Target, an MmcQ/YjbR family DNA-binding protein from Rhodobacterales: MTRAEFDTLCARHPGAVLSGPGELDAWKVGGKMFACFGHTDTRATNDDHAVVRCADAEMARMLIETGAAGKPAYFRGAWVRLDLAALDADEAAHRIAVSYDTIRAGLTKKAQAALPPRED
Starting binder, a nanobody: QVQLVESVGGLVQPGDSLRLSCAASGPTFSKYNMAWFRQVPGKEREFVSHITWKGITFYADSVEGRFTISRDSAKRTVYLQMNTLAPEDTAAYYCAASRIFSDRPYLESKYDSWGQGTLVTVSS

Structure prediction before any mutation:
């Protein structure tokens, strides 16, 4: 899928916002990233990959070890790298939903209450 | 690709136990995630159980606590121990395999290889 198609899936989530100028290229909820497209000491946005959060580090490890996802360069533990060119829409939607829900659930209750309701 | 052959199923009475096996042929059994699905004629195939190459297990709610999935790498075989069988467990049971882990093991599309199925009948 393209970066633009991936962005469309991210944008559907309540309170999801794309980062502003001078920030890492990322989608955020409650000020925390749930998808990141740039890594680097080179500052380049990479439209070929996205980094997303898994439910936990064991899930991330299993995805990476079997080749379902890649190991991200600067993220640790429960994060994986997706190759957008090889990613189908159903898997992308699932990866984004898991990441968004995990990051949102980690926000304070006050911060969660300030967000639009989930559309489960 | 891996080829999968299920054991002969059977006719049993309610409350009985039955153990299915699935023999895998082909390269690198130790790298495969294995699953069982079942199908009642005229209905969609449903997920039963999954075991990763590392031995982590997943179960459908309807079988959890009654069924146990296991694997034996030396024999290239996955097992389904079915205890406390009931008439609703009557189905064709299918073995499935995938090289790629998915945290959605209930999705049939995640599996690359399928057995031909074996019938388990629990009399009413």
């Amino acid at each position: 899928m393209t970066r633009a198609e991936f962005d469309t899936l991210c944008a559907r989530h309540p309170g999801a916002v794309l980062s502003g100028p001078g920030e890492l290229d990322a989608w955020k909820v409650g000020g925390k990233m749930f998808a990141c497209f740039g890594h680097t000491d080179t500052r380049a946005t990479n439209d070929d990959h996205a980094v997303v959060r898994c439910a936990d580090a064991e899930m991330a490890r299993m995805l990476i070890e079997t080749g379902a996802a890649g190991k991200p360069a600067y993220f640790r533990g429960a994060w994986v790298r997706l190759d957008l060119a090889a990613l189908d829409a159903d898997e992308a939607a699932h990866r984004i939903a898991v990441s968004y829900d995990t990051i949102r659930a980690g926000l304070t209750k006050k911060a969660q209450a300030a967000l639009p309701p989930r559309e489960d | 690709q891996v080829q999968l052959v299920e054991s002969v199923g059977g006719l049993v009475q309610p409350g009985d136990s039955l153990r299915l096996s699935c023999a895998a042929s082909g390269p690198t059994f130790s790298k495969y995630n294995m699953a069982w699905f079942r199908q009642v004629p005229g209905k969609e195939r449903e997920f039963v159980s999954h075991i990763t190459w590392k031995g982590i297990t997943f179960y459908a709610d309807s079988v959890e606590g009654r069924f146990t999935i296991s694997r034996d790498s030396a024999k290239r075989t996955v097992y389904l121990q079915m205890n406390t069988l009931a008439p609703e467990d009557t189905a064709a049971y299918y073995c499935a395999a995938s090289r790629i882990f998915s945290d959605r093991p209930y999705l049939e599309s995640k599996y690359d290889s399928w057995g031909q199925g074996t019938l388990v009948t629990v009399s009413s």

Residues are numbered sequentially along each chain as shown, so the binder's numbers do not follow an antibody numbering scheme. Nothing here was measured at the bench: the structures and the effects on binding are both a prediction model's output.

The site on the target is mostly helical. One stretch supplies Glu58, Met59, Arg61, Met62, Leu63, Glu65 and Thr66; another supplies Asp90, Glu91, His94, Arg95 and Val98. Ala68 sits in a loop. The site therefore offers a greasy patch centred on Met59, Met62 and Leu63, with acidic and basic residues around it.

In the starting model, the binder met this surface with two loops. From CDR2, Thr52, Trp53, Lys54 and Ile56 lay over the first stretch. From CDR3, Ile100 and Phe101 reached Ala68 and the greasy patch, while Asp103, Arg104 and Lys110 faced the charged residues of the second stretch. In each trial below, substitutions were made in the running best, which was replaced only when the predicted result improved.

## Trial 1: Phe101Leu

Phe101, in CDR3, lay against the target's Met59, Met62, Leu63 and Thr66, and its backbone hydrogen-bonded to Thr66. The substitution kept a hydrophobic side chain but removed the aromatic ring.

Predicted binding was greatly reduced, and the starting design remained the running best. The model gave no trustworthy placement for the variant, so its new contacts cannot be read. The likely reason is that leucine, lacking a ring, covers the greasy patch less fully.

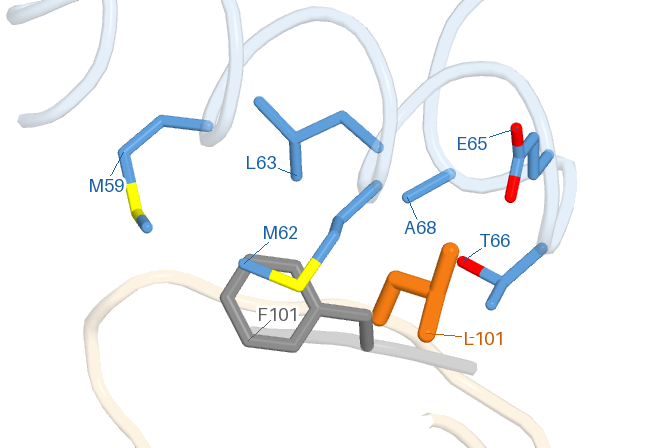
Close-up of Phe101Leu laid onto the earlier design's pose, with the old side chain in gray, the new one in orange and the target's Met59, Met62, Leu63, Glu65, Thr66 and Ala68 in blue. Each close-up shows one of several predicted models, with close polar atoms joined by dashes; a bond that most other predictions lack is treated as absent in the text.

## Trial 2: Lys54Arg with Phe58Lys

Two CDR2 substitutions were made together. Lys54 formed a salt bridge with the target's Glu65. Phe58 had no steady contact with the target.

Predicted affinity was higher, and both substitutions were carried forward. Arg54 kept the salt bridge with Glu65 and also lay against Met62, though it brought a positive charge close to the target's Arg61. Lys58 still made no steady contact. The added contact at Met62 may have helped, but the two changes were never separated, so neither can be given the credit.

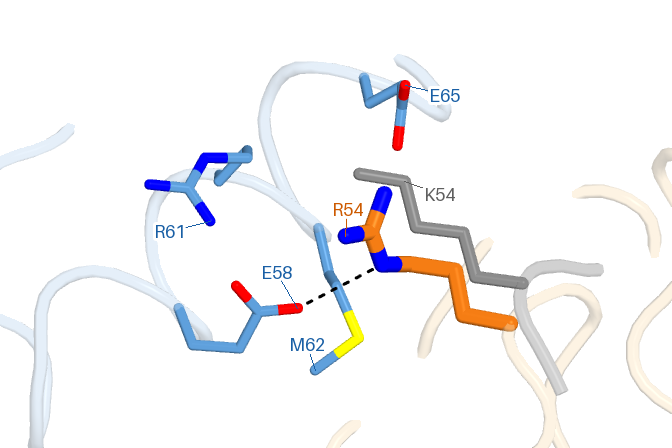
Close-up of Lys54Arg, with the target's Glu58, Arg61, Met62 and Glu65.

## Trial 3: Arg104Ser

Arg104, in CDR3, formed salt bridges with the target's Asp90 and Glu91 and lay against His94. Serine is short, polar and uncharged.

The substitution was predicted to impair binding severely, and the running best was kept. No dependable pose emerged to show what Ser104 might touch. The loss probably reflects the missing positive charge opposite two acidic residues.

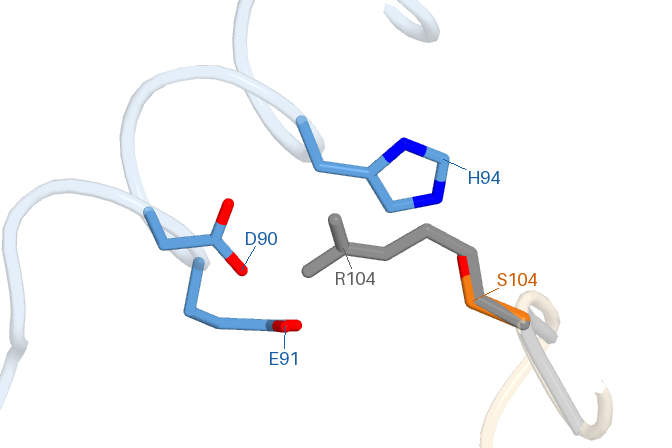
Close-up of Arg104Ser laid onto the earlier design's pose, with the target's Asp90, Glu91 and His94.

## Trial 4: Ile100Ser

Ile100, in CDR3, rested on the target's Ala68, one small hydrophobic residue against another. Serine put a smaller, polar side chain there.

Predicted binding was reduced, though not drastically, and the substitution was dropped. Ser100 no longer rested on Ala68 and made only slight contact with Thr66. A plausible reason is the loss of hydrophobic surface beside Ala68.

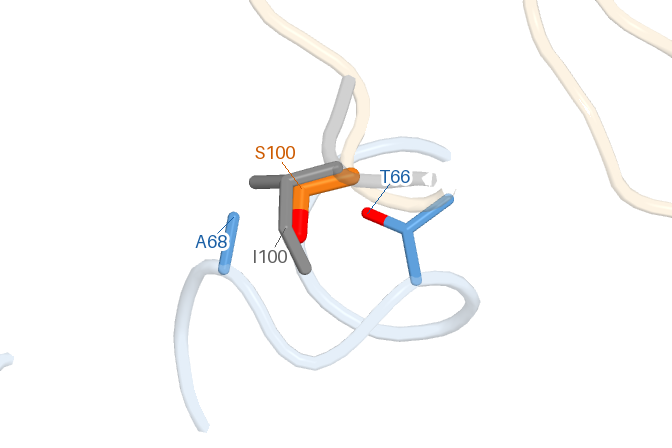
Close-up of Ile100Ser, with the target's Thr66 and Ala68.

## Trial 5: Trp53Phe

Trp53, in CDR2, lay across the target's Met62, Glu65 and Thr66. Phenylalanine is also aromatic and hydrophobic, but smaller.

Predicted binding was improved, and Phe53 joined the running best. It touched the same three residues as the tryptophan had. An aromatic ring of either size evidently suits this spot in the model, but the contacts do not explain why the smaller one did better.

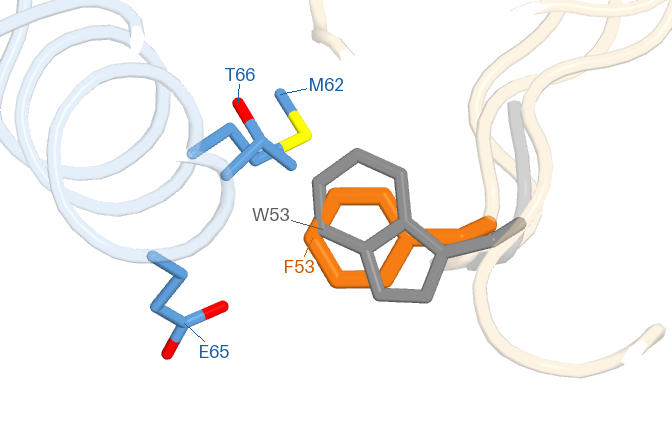
Close-up of Trp53Phe, with the target's Met62, Glu65 and Thr66.

## Trial 6: Phe101Tyr

This trial returned to Phe101, which covered Met59, Met62, Leu63 and Thr66 and made a backbone hydrogen bond to Thr66. Tyrosine keeps the ring and adds a hydroxyl group.

Predicted affinity was essentially unchanged, so Phe101 stayed in the running best. Tyr101 kept every one of the old contacts, including the backbone hydrogen bond, and the binder's Asp103 now also lay against Met59. The retained ring probably accounts for the similar result; the hydroxyl brought no visible benefit.

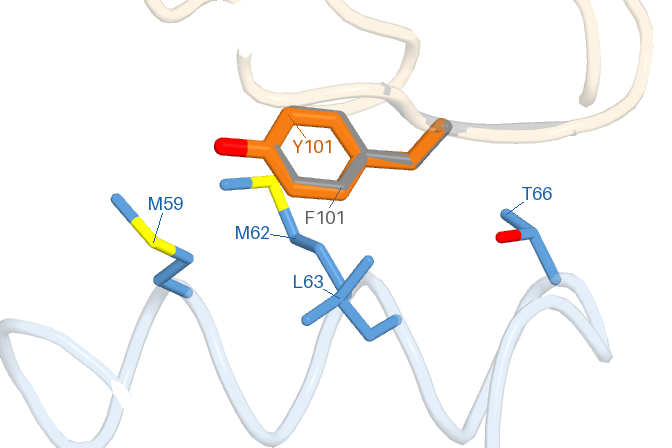
Close-up of Phe101Tyr, with the target's Met59, Met62, Leu63 and Thr66.

## Trial 7: Arg104His

In the running best, Arg104 still bridged to Asp90 and Glu91 and lay against His94. Histidine is smaller, and near neutral pH it usually carries little positive charge.

The model predicted much weaker binding, and Arg104 was retained. With no reliable pose for the variant, the fate of His104 is unknown. A weak and uncertain charge is probably a poor substitute for arginine's full one beside two acids.

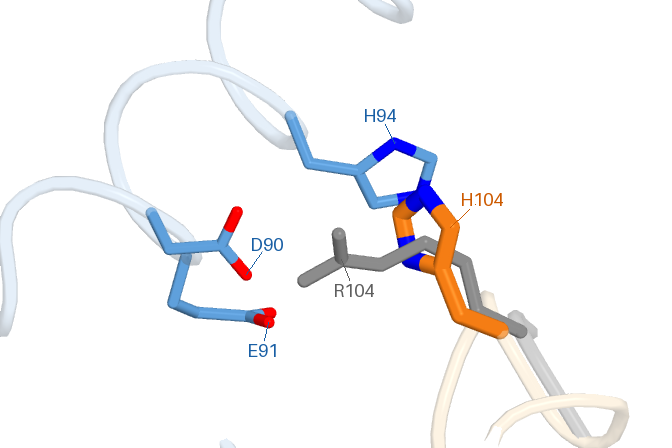
Close-up of Arg104His laid onto the earlier design's pose, with the target's Asp90, Glu91 and His94.

## Trial 8: Arg104Tyr

The same arginine, with its two salt bridges and its contact with His94, was replaced by tyrosine. The new side chain is large and aromatic, with a polar hydroxyl but no positive charge.

Predicted affinity was far lower, and the running best did not change. The variant's position could not be modelled with confidence. Size and aromaticity apparently did not make up for the lost charge.

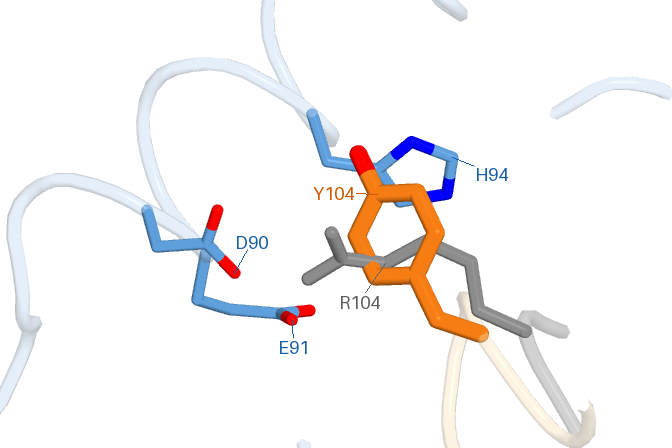
Close-up of Arg104Tyr laid onto the earlier design's pose, with the target's Asp90, Glu91 and His94.

## Trial 9: Thr52Glu

Thr52, in CDR2, lay against the target's Met62. Glutamate is longer and negatively charged.

This substitution was predicted to impair binding badly, and it was not kept. Glu52 made only marginal contact with Met62. Nearby, Phe53 lost its contact with Glu65, and Ile56 lost its contact with Met62. A negative charge is probably unwelcome against the hydrophobic Met62.

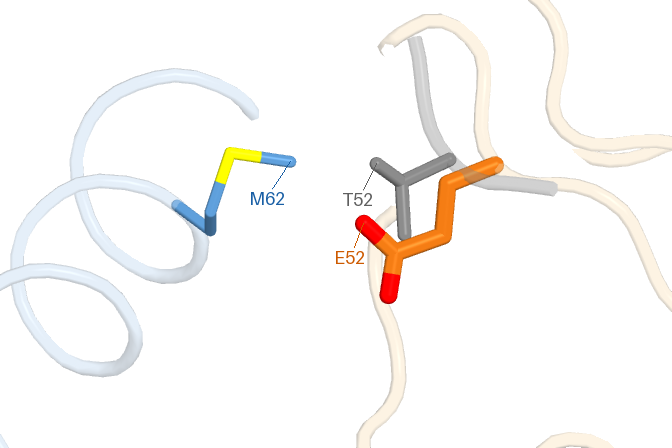
Close-up of Thr52Glu, with the target's Met62.

## Trial 10: Phe53Ile

Phe53, carried in the running best since Trial 5, covered Met62, Glu65 and Thr66. Isoleucine is hydrophobic too, but has no ring.

Predicted binding was reduced, and Phe53 was retained. Ile53 lost Met62 and only grazed Glu65 and Thr66. Two contacts appeared elsewhere, Arg54 against Arg61 and Asp103 against Met59, without rescuing the result. The likely cause is the loss of the aromatic ring's broad surface.

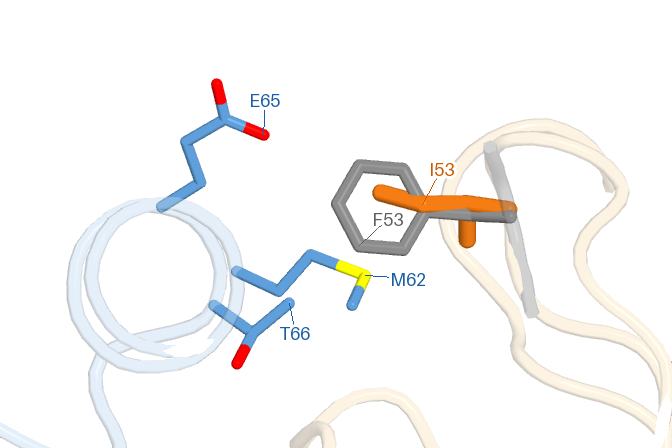
Close-up of Phe53Ile, with the target's Met62, Glu65 and Thr66.

## Trial 11: Asp103His

Asp103, in CDR3, formed a salt bridge with the target's Arg95, and it both hydrogen-bonded to His94 and lay against it. Histidine replaced this acid with a side chain that cannot supply a negative charge.

Predicted binding fell sharply, so Asp103 stayed. The model did not settle on a credible pose for the variant. Losing the negative charge that faced Arg95 is the most likely reason.

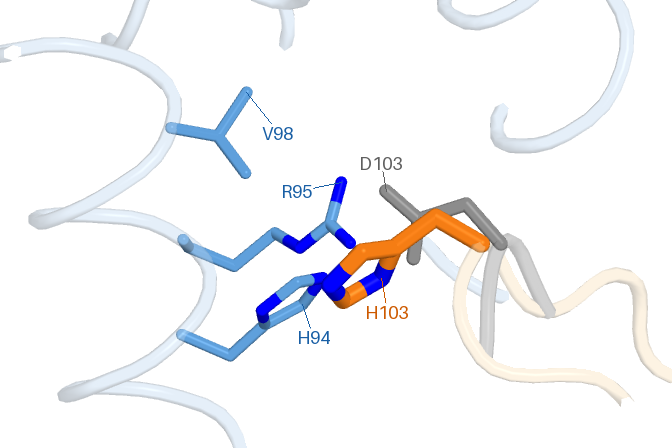
Close-up of Asp103His laid onto the earlier design's pose, with the target's His94, Arg95 and Val98.

## Trial 12: Arg99Glu

Arg99, at the start of CDR3, had only a faint contact with the target's Thr66. Glutamate reversed its charge.

Predicted binding was unchanged to any meaningful degree, and the running best kept Arg99. Glu99 had the same faint contact with Thr66. A residue with so little contact probably contributes little, whichever charge it carries.

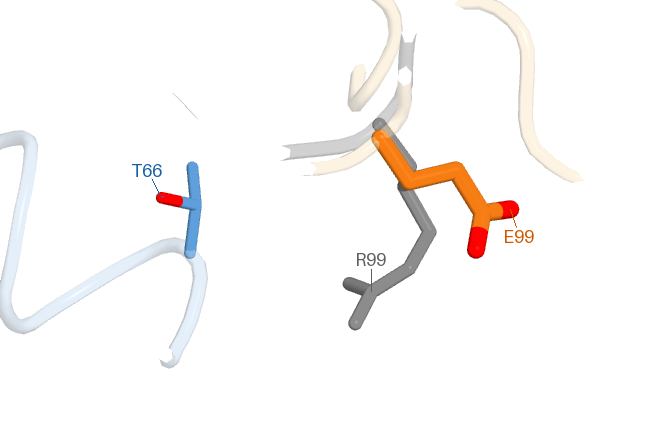
Close-up of Arg99Glu, with the target's Thr66.

## Trial 13: Arg54Tyr

Arg54, part of the running best since Trial 2, lay against Met62 and formed a salt bridge with Glu65. Tyrosine could still offer contact surface and a polar group, but no positive charge.

The predicted loss of affinity was large, and Arg54 was kept. Tyr54 still touched Met62 and made a hydrogen bond to Glu65 in place of the salt bridge. Around it, Thr52 lost Met62, and Phe53 lost both Met62 and Glu65; Asp103 gained a contact with Met59. The missing positive charge opposite Glu65 is a probable cause.

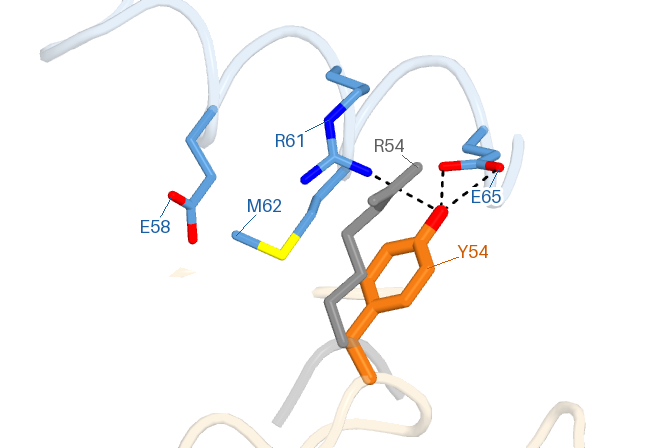
Close-up of Arg54Tyr, with the target's Glu58, Arg61, Met62 and Glu65.

## Trial 14: Phe53Thr

Phe53 was again covering Met62, Glu65 and Thr66. Threonine is much smaller and partly polar.

Predicted affinity was lower, and the running best stood. Thr53 kept only a slight touch on Met62. Ile56 also lost its contact with Met62, while Asp103 gained one with Met59. A small, polar side chain probably leaves too much of this hydrophobic surface uncovered.

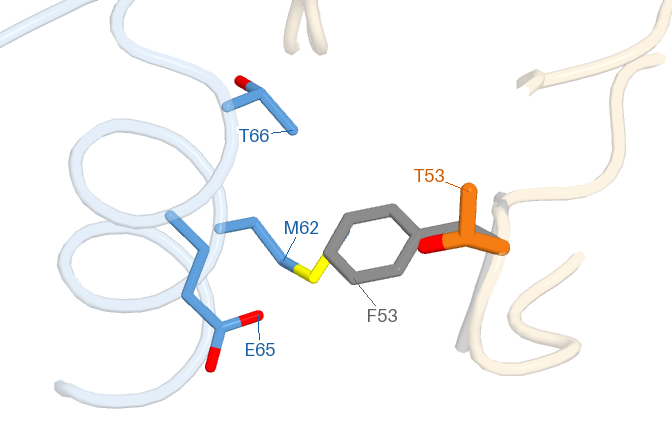
Close-up of Phe53Thr, with the target's Met62, Glu65 and Thr66.

## Trial 15: Thr52Ser

Thr52 lay against Met62 in the running best. Serine keeps the hydroxyl group but is one methyl group smaller.

The substitution was predicted to improve binding, and Ser52 was carried forward. Yet its contact with Met62 became slight, less than threonine's. The listed contacts therefore do not explain the gain; they show only that a close contact from this position was not essential in the model.

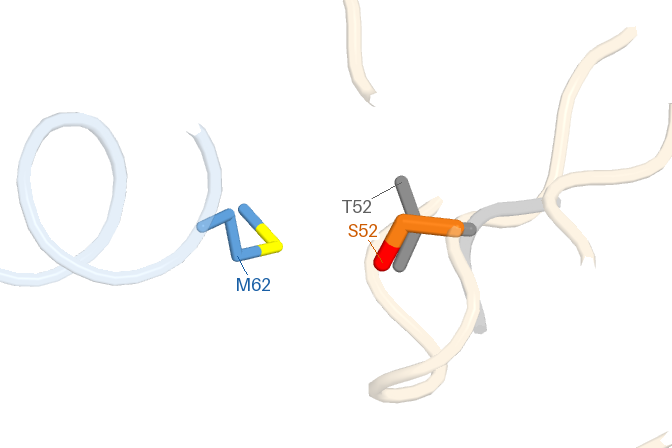
Close-up of Thr52Ser, with the target's Met62.

## Trial 16: Arg104Ala

Arg104 retained its salt bridges with Asp90 and Glu91 and its contact with His94. Alanine cut the side chain back to a single methyl group.

Predicted binding was drastically reduced, and Arg104 remained. There was no confident placement from which to read new contacts. Alanine offers neither charge nor reach, which probably explains the loss.

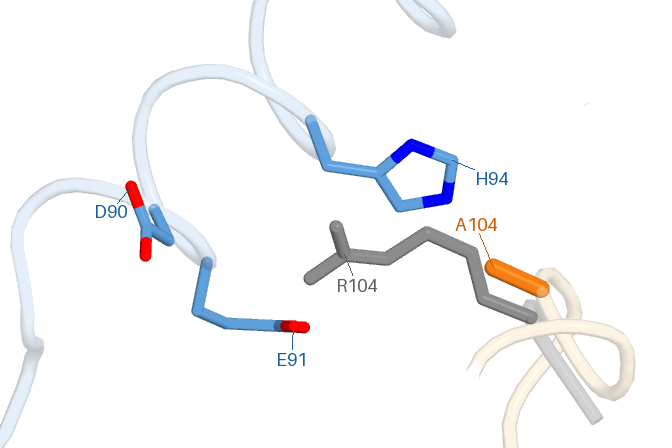
Close-up of Arg104Ala, with the target's Asp90, Glu91 and His94.

## Trial 17: Phe101Thr with Arg104Ala

Two CDR3 substitutions were combined. Phe101 covered Met59, Met62, Leu63 and Thr66, with its backbone hydrogen bond to Thr66; Arg104 bridged to Asp90 and Glu91 and lay against His94.

The pair was predicted to impair binding greatly, and neither change was kept. The model offered no usable pose. Arg104Ala alone had already produced a large loss in Trial 16, so this result does not reveal what Phe101Thr would do by itself.

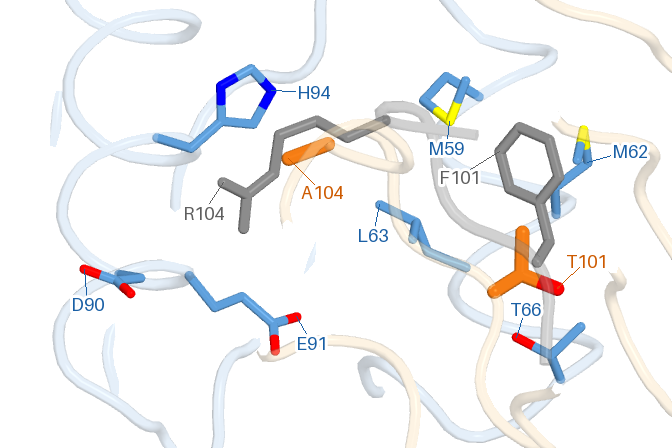
Close-up of Phe101Thr and Arg104Ala, with the target's Met59, Met62, Leu63, Thr66, Asp90, Glu91 and His94.

## Trial 18: Arg104Leu

Arg104, with the same two salt bridges and the contact with His94, was replaced by leucine, which is fairly bulky but hydrophobic and uncharged.

Predicted affinity dropped steeply, and Arg104 was kept. No pose was firm enough to interpret. A hydrophobic side chain probably cannot satisfy the acidic pair as a positive charge does.

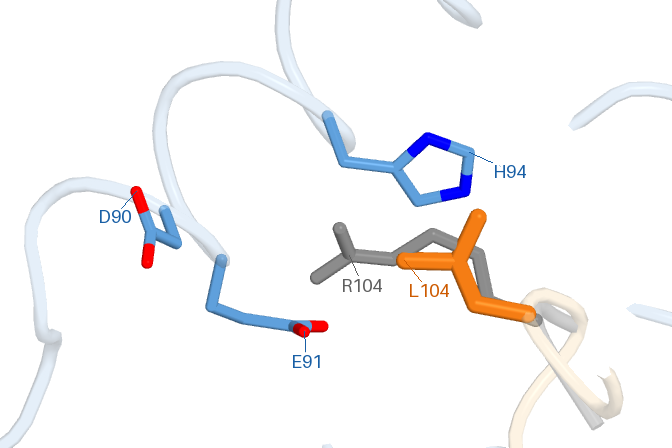
Close-up of Arg104Leu, with the target's Asp90, Glu91 and His94.

## Final design

The overall best was the running best from Trial 15, which carried Thr52Ser, Trp53Phe, Lys54Arg and Phe58Lys. Its predicted binding was much improved over the starting design, and its interface was modelled with confidence.

Final binder: QVQLVESVGGLVQPGDSLRLSCAASGPTFSKYNMAWFRQVPGKEREFVSHISFRGITKYADSVEGRFTISRDSAKRTVYLQMNTLAPEDTAAYYCAASRIFSDRPYLESKYDSWGQGTLVTVSS

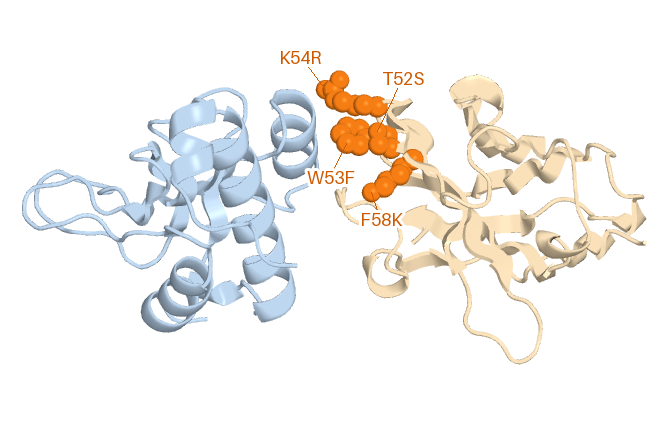
The whole final complex, with the target in pale blue, the binder in pale orange and the side chains that differ from the start as orange spheres.

## What this target wants from a binder

The predictions favor a binder that covers the greasy patch with aromatic rings and answers the charged residues around it with opposite charges.

At position 101, the predictions favor an aromatic residue over Met59, Met62 and Leu63. Phenylalanine and tyrosine were about equal, and leucine was far worse. Threonine was tried only alongside Arg104Ala, so its own effect is unknown. Position 53 also favors an aromatic residue, with phenylalanine ahead of tryptophan, and isoleucine and threonine both behind phenylalanine. At position 100, isoleucine against Ala68 was preferred to serine.

Arg104 is the clearest charge requirement. Serine, histidine, tyrosine, alanine and leucine all brought large predicted losses opposite Asp90 and Glu91. Lysine was not tried, so whether any positive charge would do remains open. Asp103, which faces His94 and Arg95, appears to need its negative charge, although histidine was the only replacement tested. Position 54 favors a positive charge facing Glu65: tyrosine was much worse than arginine. Arginine's advantage over lysine is less certain, because it arrived together with Phe58Lys.

Position 52 favors something small and uncharged, with serine ahead of threonine and glutamate to be avoided. Position 99 tolerated a reversal of charge, so it seems a poor place to look for gains. Ile56, against Glu58 and Met62, and Lys110, bridging to Glu91, are part of the final modelled interface, but neither was varied, so their importance is untested.